Biochemist: The target is proteasome subunit beta: MESVFGLVGNGFVIVAADTSAVHSILVHKSNEDKIMVLDSHKLVAASGEPGDRVQFTEYIQKNVALYQFRNGIPLTTAAAANFTRGELATALRKNPYSVNVLLAGYDKETGPSLYYIDYIATLHKVEKGAFGYGSYFSLAMMDRHYHSGMTEEEAIDLVDKCILEIRSRLVVAPPNFVIKIVDKNGAREVAWRESIKDGVSVPSA

The starting minibinder is: PPHLTKRERIAAQIAALMREFEAELAPLAAKLARIRAAGRFDDPADSDDDGDDPELMSYDQLIERMGELHKRLGRRIKAVLAQ

This is the structural model for those sequences.
Amino acid sequence: MESVFGLVGNGFVIVAADTSAVHSILVHKSNEDKIMVLDSHKLVAASGEPGDRVQFTEYIQKNVALYQFRNGIPLTTAAAANFTRGELATALRKNPYSVNVLLAGYDKETGPSLYYIDYIATLHKVEKGAFGYGSYFSLAMMDRHYHSGMTEEEAIDLVDKCILEIRSRLVVAPPNFVIKIVDKNGAREVAWRESIKDGVSVPSA
Amino acid sequence: PPHLTKRERIAAQIAALMREFEAELAPLAAKLARIRAAGRFDDPADSDDDGDDPELMSYDQLIERMGELHKRLGRRIKAVLAQ
Repeated sequence: MESVFGLVGNGFVIVAADTSAVHSILVHKSNEDKIMVLDSHKLVAASGEPGDRVQFTEYIQKNVALYQFRNGIPLTTAAAANFTRGELATALRKNPYSVNVLLAGYDKETGPSLYYIDYIATLHKVEKGAFGYGSYFSLAMMDRHYHSGMTEEEAIDLVDKCILEIRSRLVVAPPNFVIKIVDKNGAREVAWRESIKDGVSVPSA
Repeated sequence: PPHLTKRERIAAQIAALMREFEAELAPLAAKLARIRAAGRFDDPADSDDDGDDPELMSYDQLIERMGELHKRLGRRIKAVLAQ
């Protein structure tokens, strides 16, 4: 059961994703990084069909890189989001991708932004967003505690509260999480949050 | 006679539990999405005894019901794996 979420803070975007393998809710290796760096100032986190997710995000990354190579400047976050929506929309007519995307970025002129792009090519610029089965709980936590202008420390604390809430509800194989931030200095990894072994987790080897 | 392994029978049971769970979740998720789109998180429940009707539930009741469905799924999967 996948959980991907993010929020816009004061001068940054923070994104978190579960690291669970997709085969089942059974015991799995828990180090899959579902938050891809598209370029120095963009992150994409995807949920959905595993093959589609990998194929689609790599396709987007390749095209973002090609644009920068050909033009000498990176896409804006908005342009990358619109390109991503356009590719999902085009695929709907032939072979749809079963993928939902959070696209986070920082642009020099417009600052931080977060885009919610679902598998039917709906596009929204949002202050907070989530996909997957954990989304109801992370959104509920963010709906209550999110405010505009959050500091990085406040946002990490809120992300940790979301993770705890998700883990309390997903008692079989509680997920681990990776957390990344993008700000004026670029994208960076903040943390990996490993689950506490609480009875239903797979024992260590 | 069928030649399903224990592992194949367990996988079929878990798949059935997942389908049941998704069917129960869908109407809750649909109502929740409408509440979020309208921005009306504080509206009271339409009834103090909702049974299983998501259209009568408040935002908080939907979240708690979803949490109960997730925990129940986890317990049922644990039972399948313990057989």

Structural biologist: Every structure and binding outcome here is a prediction, with no experimental measurement behind it.

Biochemist: Rate isoleucine in place of the binder's Phe41, together with leucine in place of Lys78.

Structural biologist: Strongly beneficial to predicted binding. In the binder's loop, Phe41 rests against target Asp143; Ile41 keeps that contact and adds packing and a backbone hydrogen bond with target Arg144, which also gains a salt bridge to binder Asp42. On helix 2, Leu78 settles against target Val172, which lysine only grazes, a sensible pairing of nonpolar groups. Binder Met18 loses target Met1. Neither change can be credited alone, and both go forward as the template.

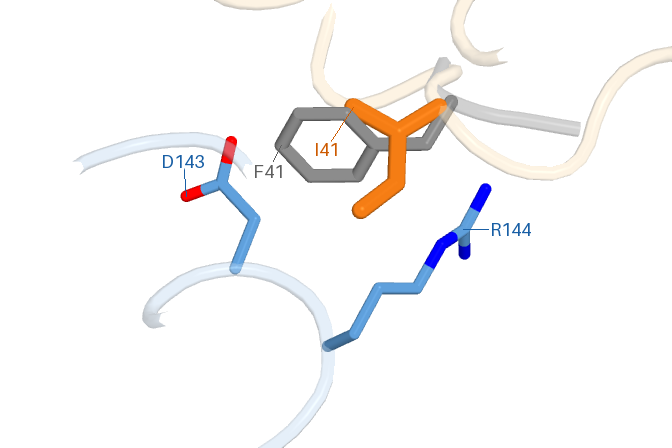
Isoleucine in place of Phe41 beside target Asp143 and Arg144, with the old side chain gray, the new one orange and target residues blue. Here and below, any dashes link polar atoms that lie close in one sampled model; only those that persist from model to model count as bonds in the text.

Biochemist: How should a variant with aspartate in place of Ala29 and isoleucine in place of Glu64 rank against the template?

Structural biologist: Far below it, with no reliable bound arrangement predicted. In the template, Ala29 on helix 1 lies against target Tyr136, and Glu64 forms a salt bridge with target Arg169. Burying a charge, breaking that bridge, or both could be responsible.

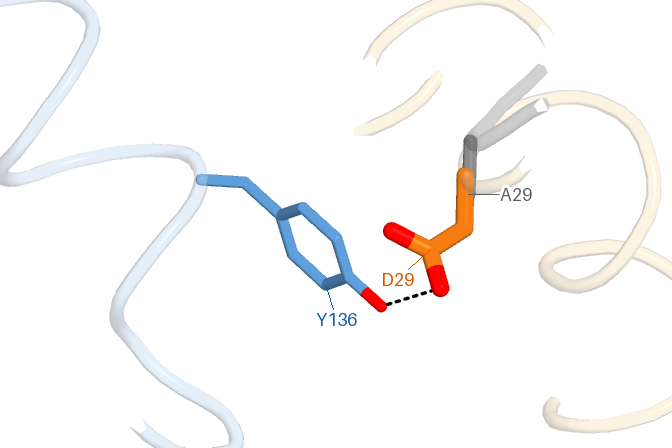
Aspartate in place of Ala29, with target Tyr136.

Biochemist: Glutamine in place of Asp60: keep or toss?

Structural biologist: Toss; predicted binding worsens. Asp60 on helix 2 forms a salt bridge with target Arg144, while uncharged glutamine finds no lasting partner. Binder Asp42 loses its bridge to that arginine too. Those losses apparently outweigh new packing between binder Leu25 and target Tyr136.

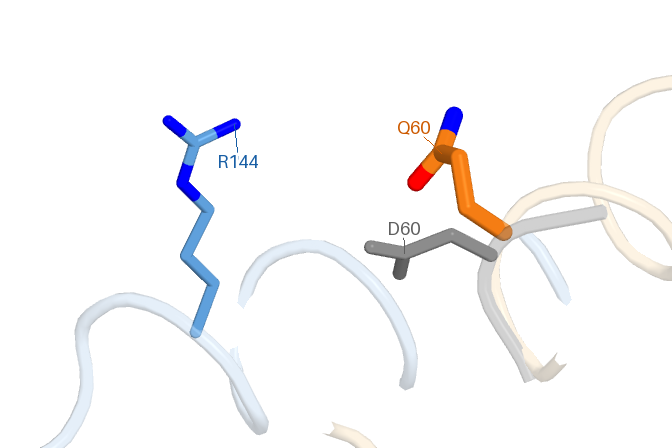
Glutamine in place of Asp60, with target Arg144.

Biochemist: Rate tryptophan in place of Leu32, plus glutamine in place of Ile41.

Structural biologist: Neutral, by prediction, so the template stands. Trp32 keeps leucine's contact with target Tyr136 and reaches Leu139. Gln41 hydrogen-bonds to target Asp143 but gives up isoleucine's hold on Arg144. Gains and losses may cancel.

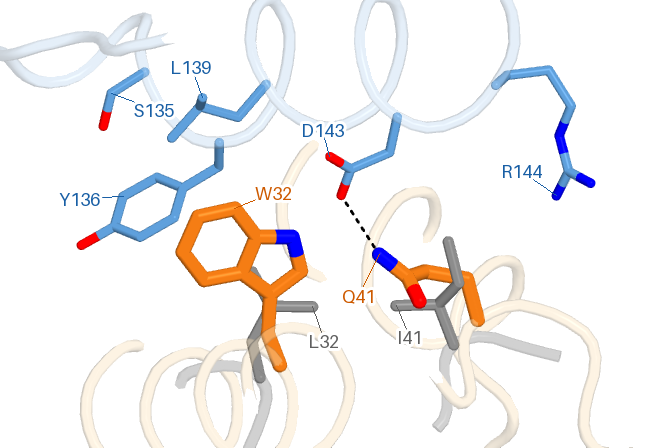
Tryptophan in place of Leu32 and glutamine in place of Ile41, with target Tyr136, Leu139, Asp143 and Arg144.

Biochemist: Where does tryptophan in place of His70, with asparagine in place of Leu73, rank?

Structural biologist: Above the template in predicted binding, and both changes carry forward. On helix 2, His70 touches target Met1, Phe137, Arg169 and Leu170; Trp70 touches Met1, Tyr133 and Leu170. Binder Lys71 moves away from the like-charged target Arg169, meeting Val171 and hydrogen-bonding to the backbone of Ser168. Asn73 loses leucine's faint contact with target Met1. A more hydrophobic ring may suit this largely nonpolar patch, though the two changes aren't separated here.

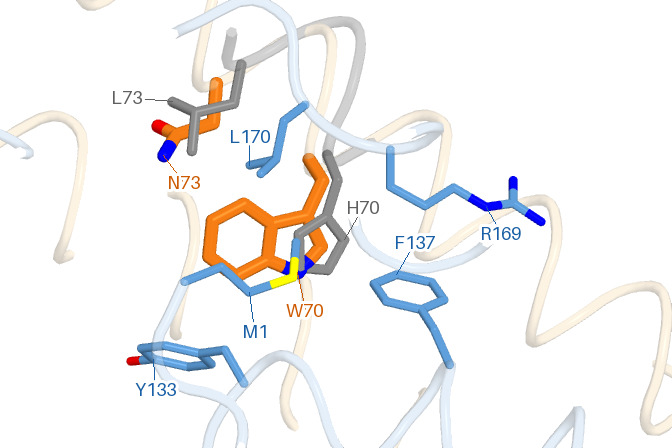
Tryptophan in place of His70 and asparagine in place of Leu73, with target Met1, Tyr133, Phe137, Arg169 and Leu170.

Biochemist: Glycine in place of Leu81: keep or toss?

Structural biologist: Either; modelled binding is about the same, and leucine stays. Near the end of helix 2, it only brushes target Leu26, so glycine probably has little to lose. Binder Met18 also slips off target Ile25.

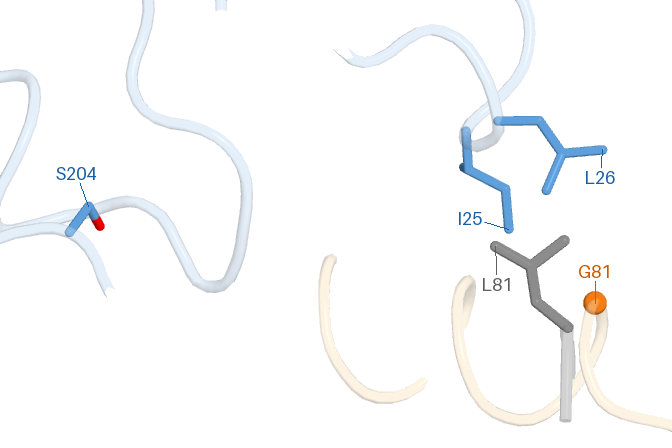
Glycine in place of Leu81, with target Ile25, Leu26 and Ser204.

Biochemist: Rate phenylalanine in place of Trp70.

Structural biologist: Beneficial, the prediction says, and this becomes the template. Phe70 retains target Met1, Tyr133 and Leu170 and adds Tyr136, Phe137 and Arg169. The smaller ring seems to fit among the target's aromatics better. Binder Phe21 gains target Met1 and binder Ile77 gains target Val172, although binder Lys71 gives up its recent contacts and returns beside target Arg169.

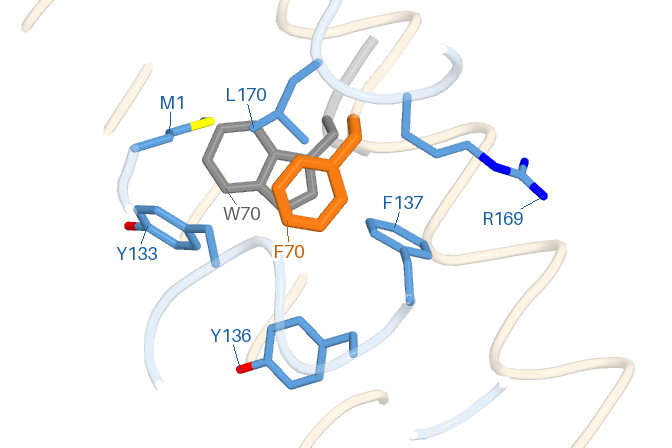
Phenylalanine in place of Trp70, with target Met1, Tyr133, Tyr136, Phe137, Arg169 and Leu170.

Biochemist: How does aspartate in place of Phe70 rank?

Structural biologist: Far below the template, with no dependable complex predicted. A short carboxylate cannot replace the ring's packing, and stripping away its water is probably costly here, even with target Arg169 nearby.

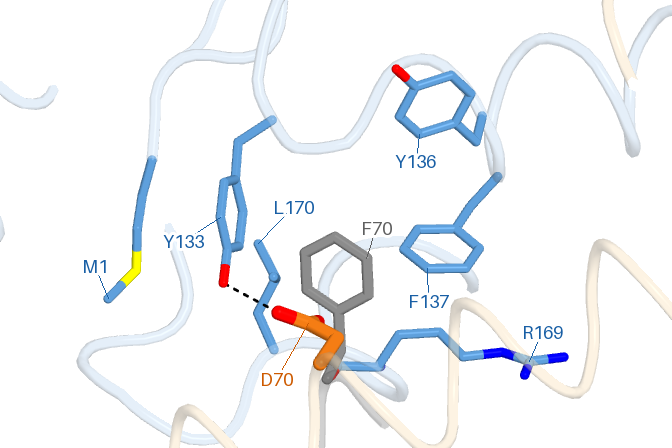
Aspartate in place of Phe70, with target Tyr133, Tyr136, Phe137 and Arg169.

Biochemist: Methionine in place of Ala29 and glutamine in place of Glu68: keep or toss?

Structural biologist: Toss; binding is expected to weaken. Binder position 29 still meets target Tyr136, and position 68 still skims target Arg169. The contacts don't explain the drop.

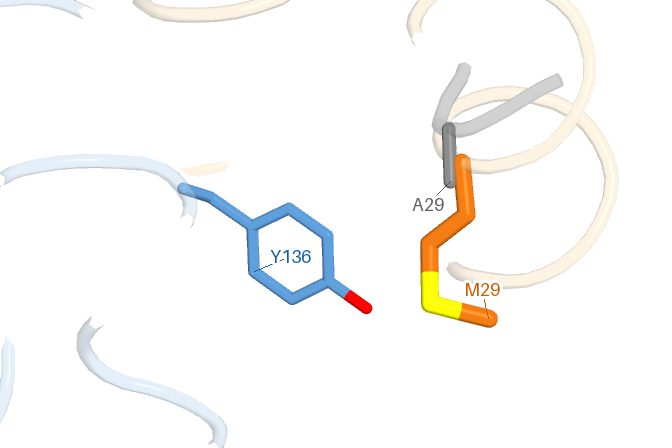
Methionine in place of Ala29, with target Tyr136.

Biochemist: Rate lysine in place of Ala11, with leucine in place of Asn73.

Structural biologist: Most likely neutral for computed binding, and neither is adopted. Position 11 on helix 1 has no stable target contact either way, and both residues at 73 only graze target Met1. Binder Met18 and Ile63 pick up target Tyr133 and Phe137, respectively, without evident benefit.

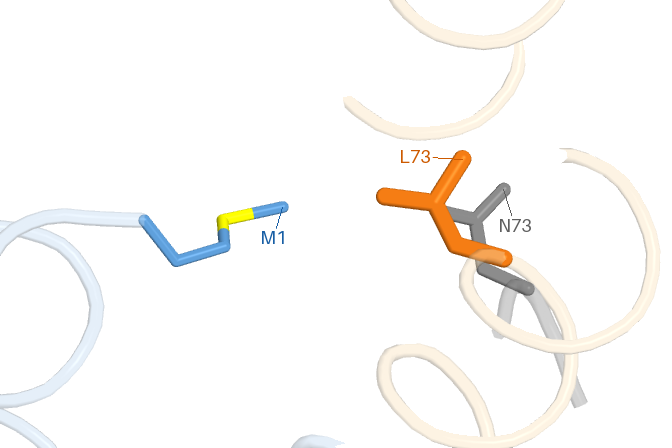
Leucine in place of Asn73, with target Met1.

Biochemist: How does lysine in place of Ala11 rank on its own?

Structural biologist: Level with the template in the prediction, with neither side chain engaging the target. That suggests the change at 73 is neutral too, and indirectly points to tryptophan as the source of the earlier paired gain.

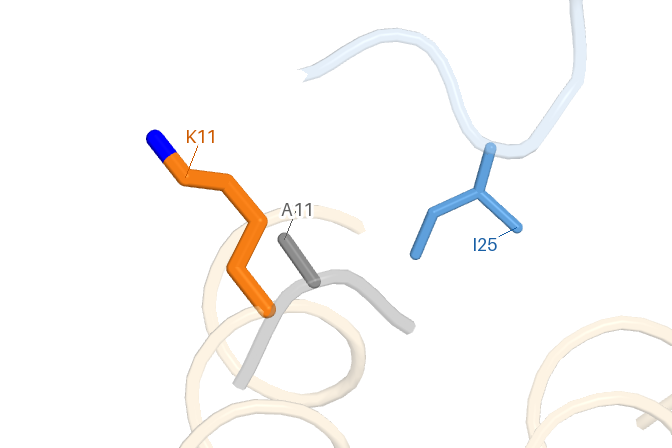
Lysine in place of Ala11, with target Ile25.

Biochemist: Leucine in place of Phe21 and aspartate in place of Glu22: keep or toss?

Structural biologist: Either; predicted binding hardly moves, and the template stays. On helix 1, Phe21 lies against target Met1 and Tyr133, whereas leucine just reaches Met1. Asp22 preserves glutamate's hydrogen bond to target Tyr133. Binder Phe70 loses target Arg169, but binder Met18 gains Tyr133, perhaps compensating.

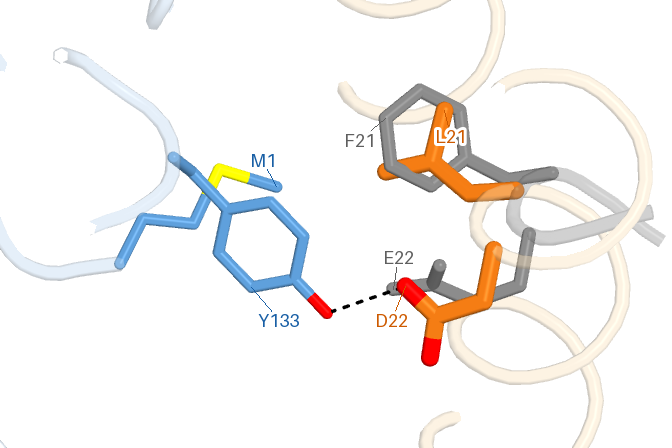
Leucine in place of Phe21 and aspartate in place of Glu22, with target Met1 and Tyr133.

Biochemist: Rate arginine in place of Lys71.

Structural biologist: Neutral as modelled, and not carried forward. Arginine adds a hydrogen bond to the backbone of target Ser168 but, like lysine, holds a positive charge against target Arg169.

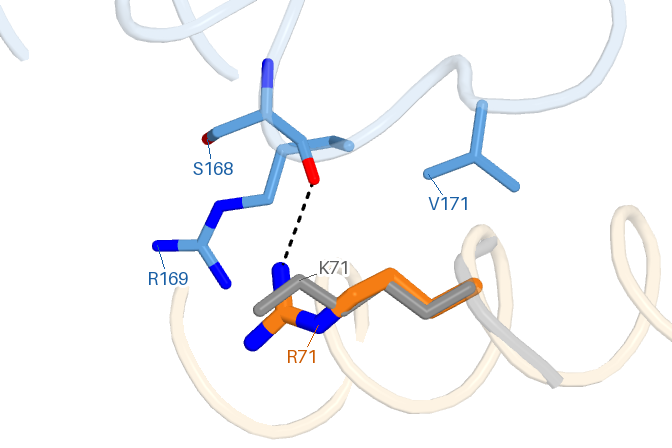
Arginine in place of Lys71, with target Ser168, Arg169 and Val171.

Biochemist: Where does valine in place of Ala23 rank?

Structural biologist: Level with the template in computed binding. Neither residue makes a lasting target contact from this spot on helix 1, and alanine stays.

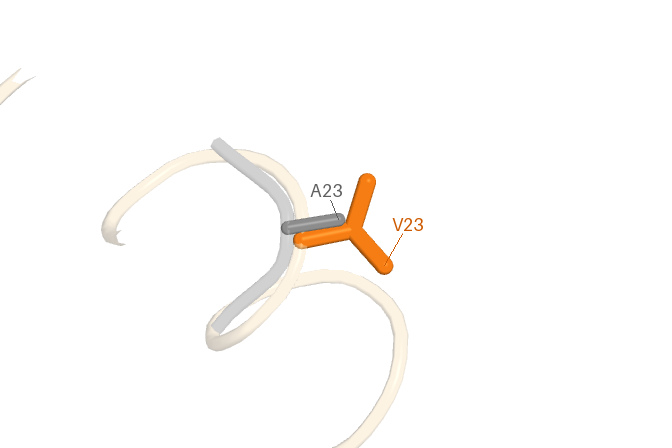
Valine in place of Ala23, with no target residue close enough to draw.

Biochemist: Arginine in place of Phe70: keep or toss?

Structural biologist: Toss; predicted binding worsens sharply, and no convincing complex emerges. The ring that nestles among the target's aromatics gives way to a charge, which probably resists burial and may be repelled by target Arg169.

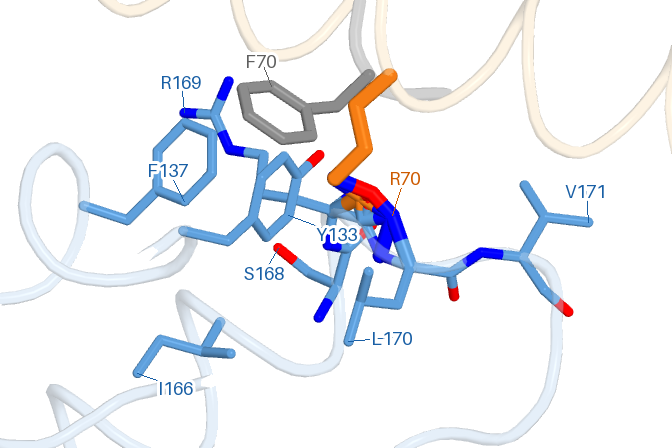
Arginine in place of Phe70, with target Tyr133, Phe137, Arg169 and Leu170.

Biochemist: Rate tryptophan in place of Lys71.

Structural biologist: Expected to be neutral, so lysine remains. Tryptophan removes the like charge beside target Arg169 but only skims that residue and Val171. Binder Met18 gains target Tyr133, while binder Leu81 loses target Leu26. With lysine, arginine and tryptophan all level, position 71 looks tolerant.

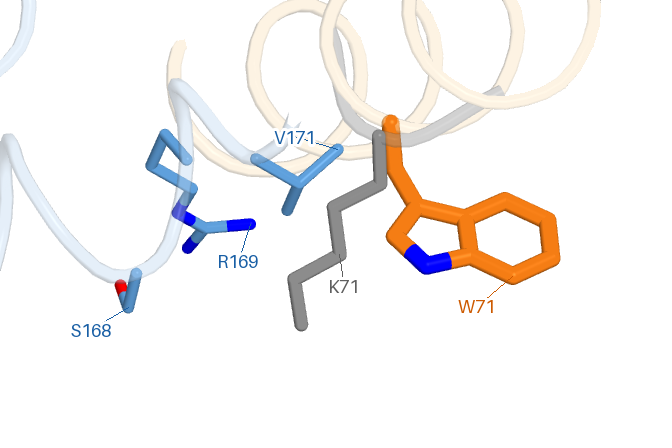
Tryptophan in place of Lys71, with target Ser168, Arg169 and Val171.

Biochemist: How does asparagine in place of Phe21 rank?

Structural biologist: Below the template in predicted binding. Asparagine loses the ring's contacts with target Met1 and Tyr133. Binder Leu25 also loses Tyr133, and binder Phe70 loses target Met1 and Arg169. Since leucine is tolerated here, at least alongside Asp22, a nonpolar side chain may support the surrounding packing.

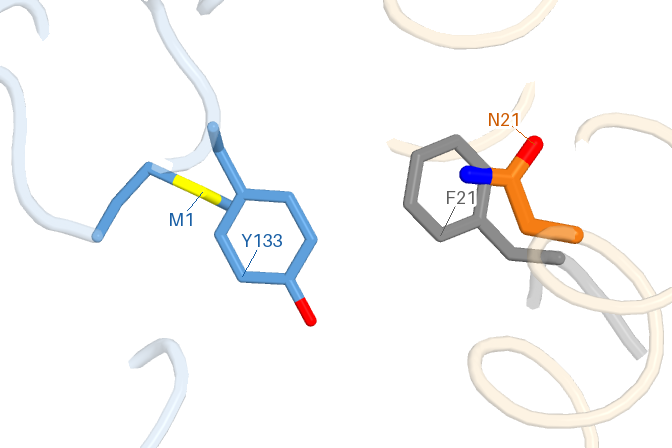
Asparagine in place of Phe21, with target Met1 and Tyr133.

Biochemist: Which design is best overall?

Structural biologist: The one carrying Ile41, Phe70, Asn73 and Leu78. It is predicted to bind far better than the start, with a confidently modelled interface: PPHLTKRERIAAQIAALMREFEAELAPLAAKLARIRAAGRIDDPADSDDDGDDPELMSYDQLIERMGELFKRNGRRILAVLAQ

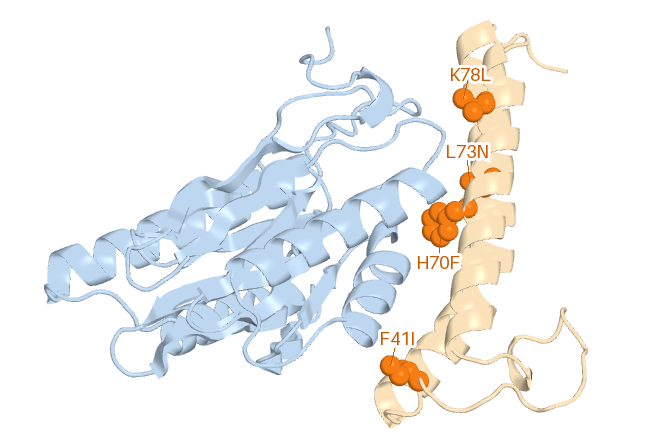
The final complex, with the target pale blue, the binder pale orange and side chains that differ from the start as orange spheres.

Biochemist: What does this target want from a binder?

Structural biologist: The predictions favor a nonpolar center with charge pairs beside it. Binder position 70 does best with phenylalanine, among the residues tried, set against target Met1, Tyr133, Tyr136, Phe137 and Leu170, with a hydrophobic residue at binder position 21 in support.

They also favor Asp60 facing target Arg144. Binder Asp42, Glu64 and Arg36 bridge to target Arg144, Arg169 and Asp143, respectively, though none is changed alone. Ile41 by target Arg144 and Leu78 on target Val172 are favored as a pair. Binder positions 11, 23, 71, 73 and 81 tolerate the changes tried.

Alanine is the safer choice at 29, although both replacements come with a second change. The predictions argue against removing the charge at 60, against a small polar residue at 21, and most strongly against a charge of either sign at 70.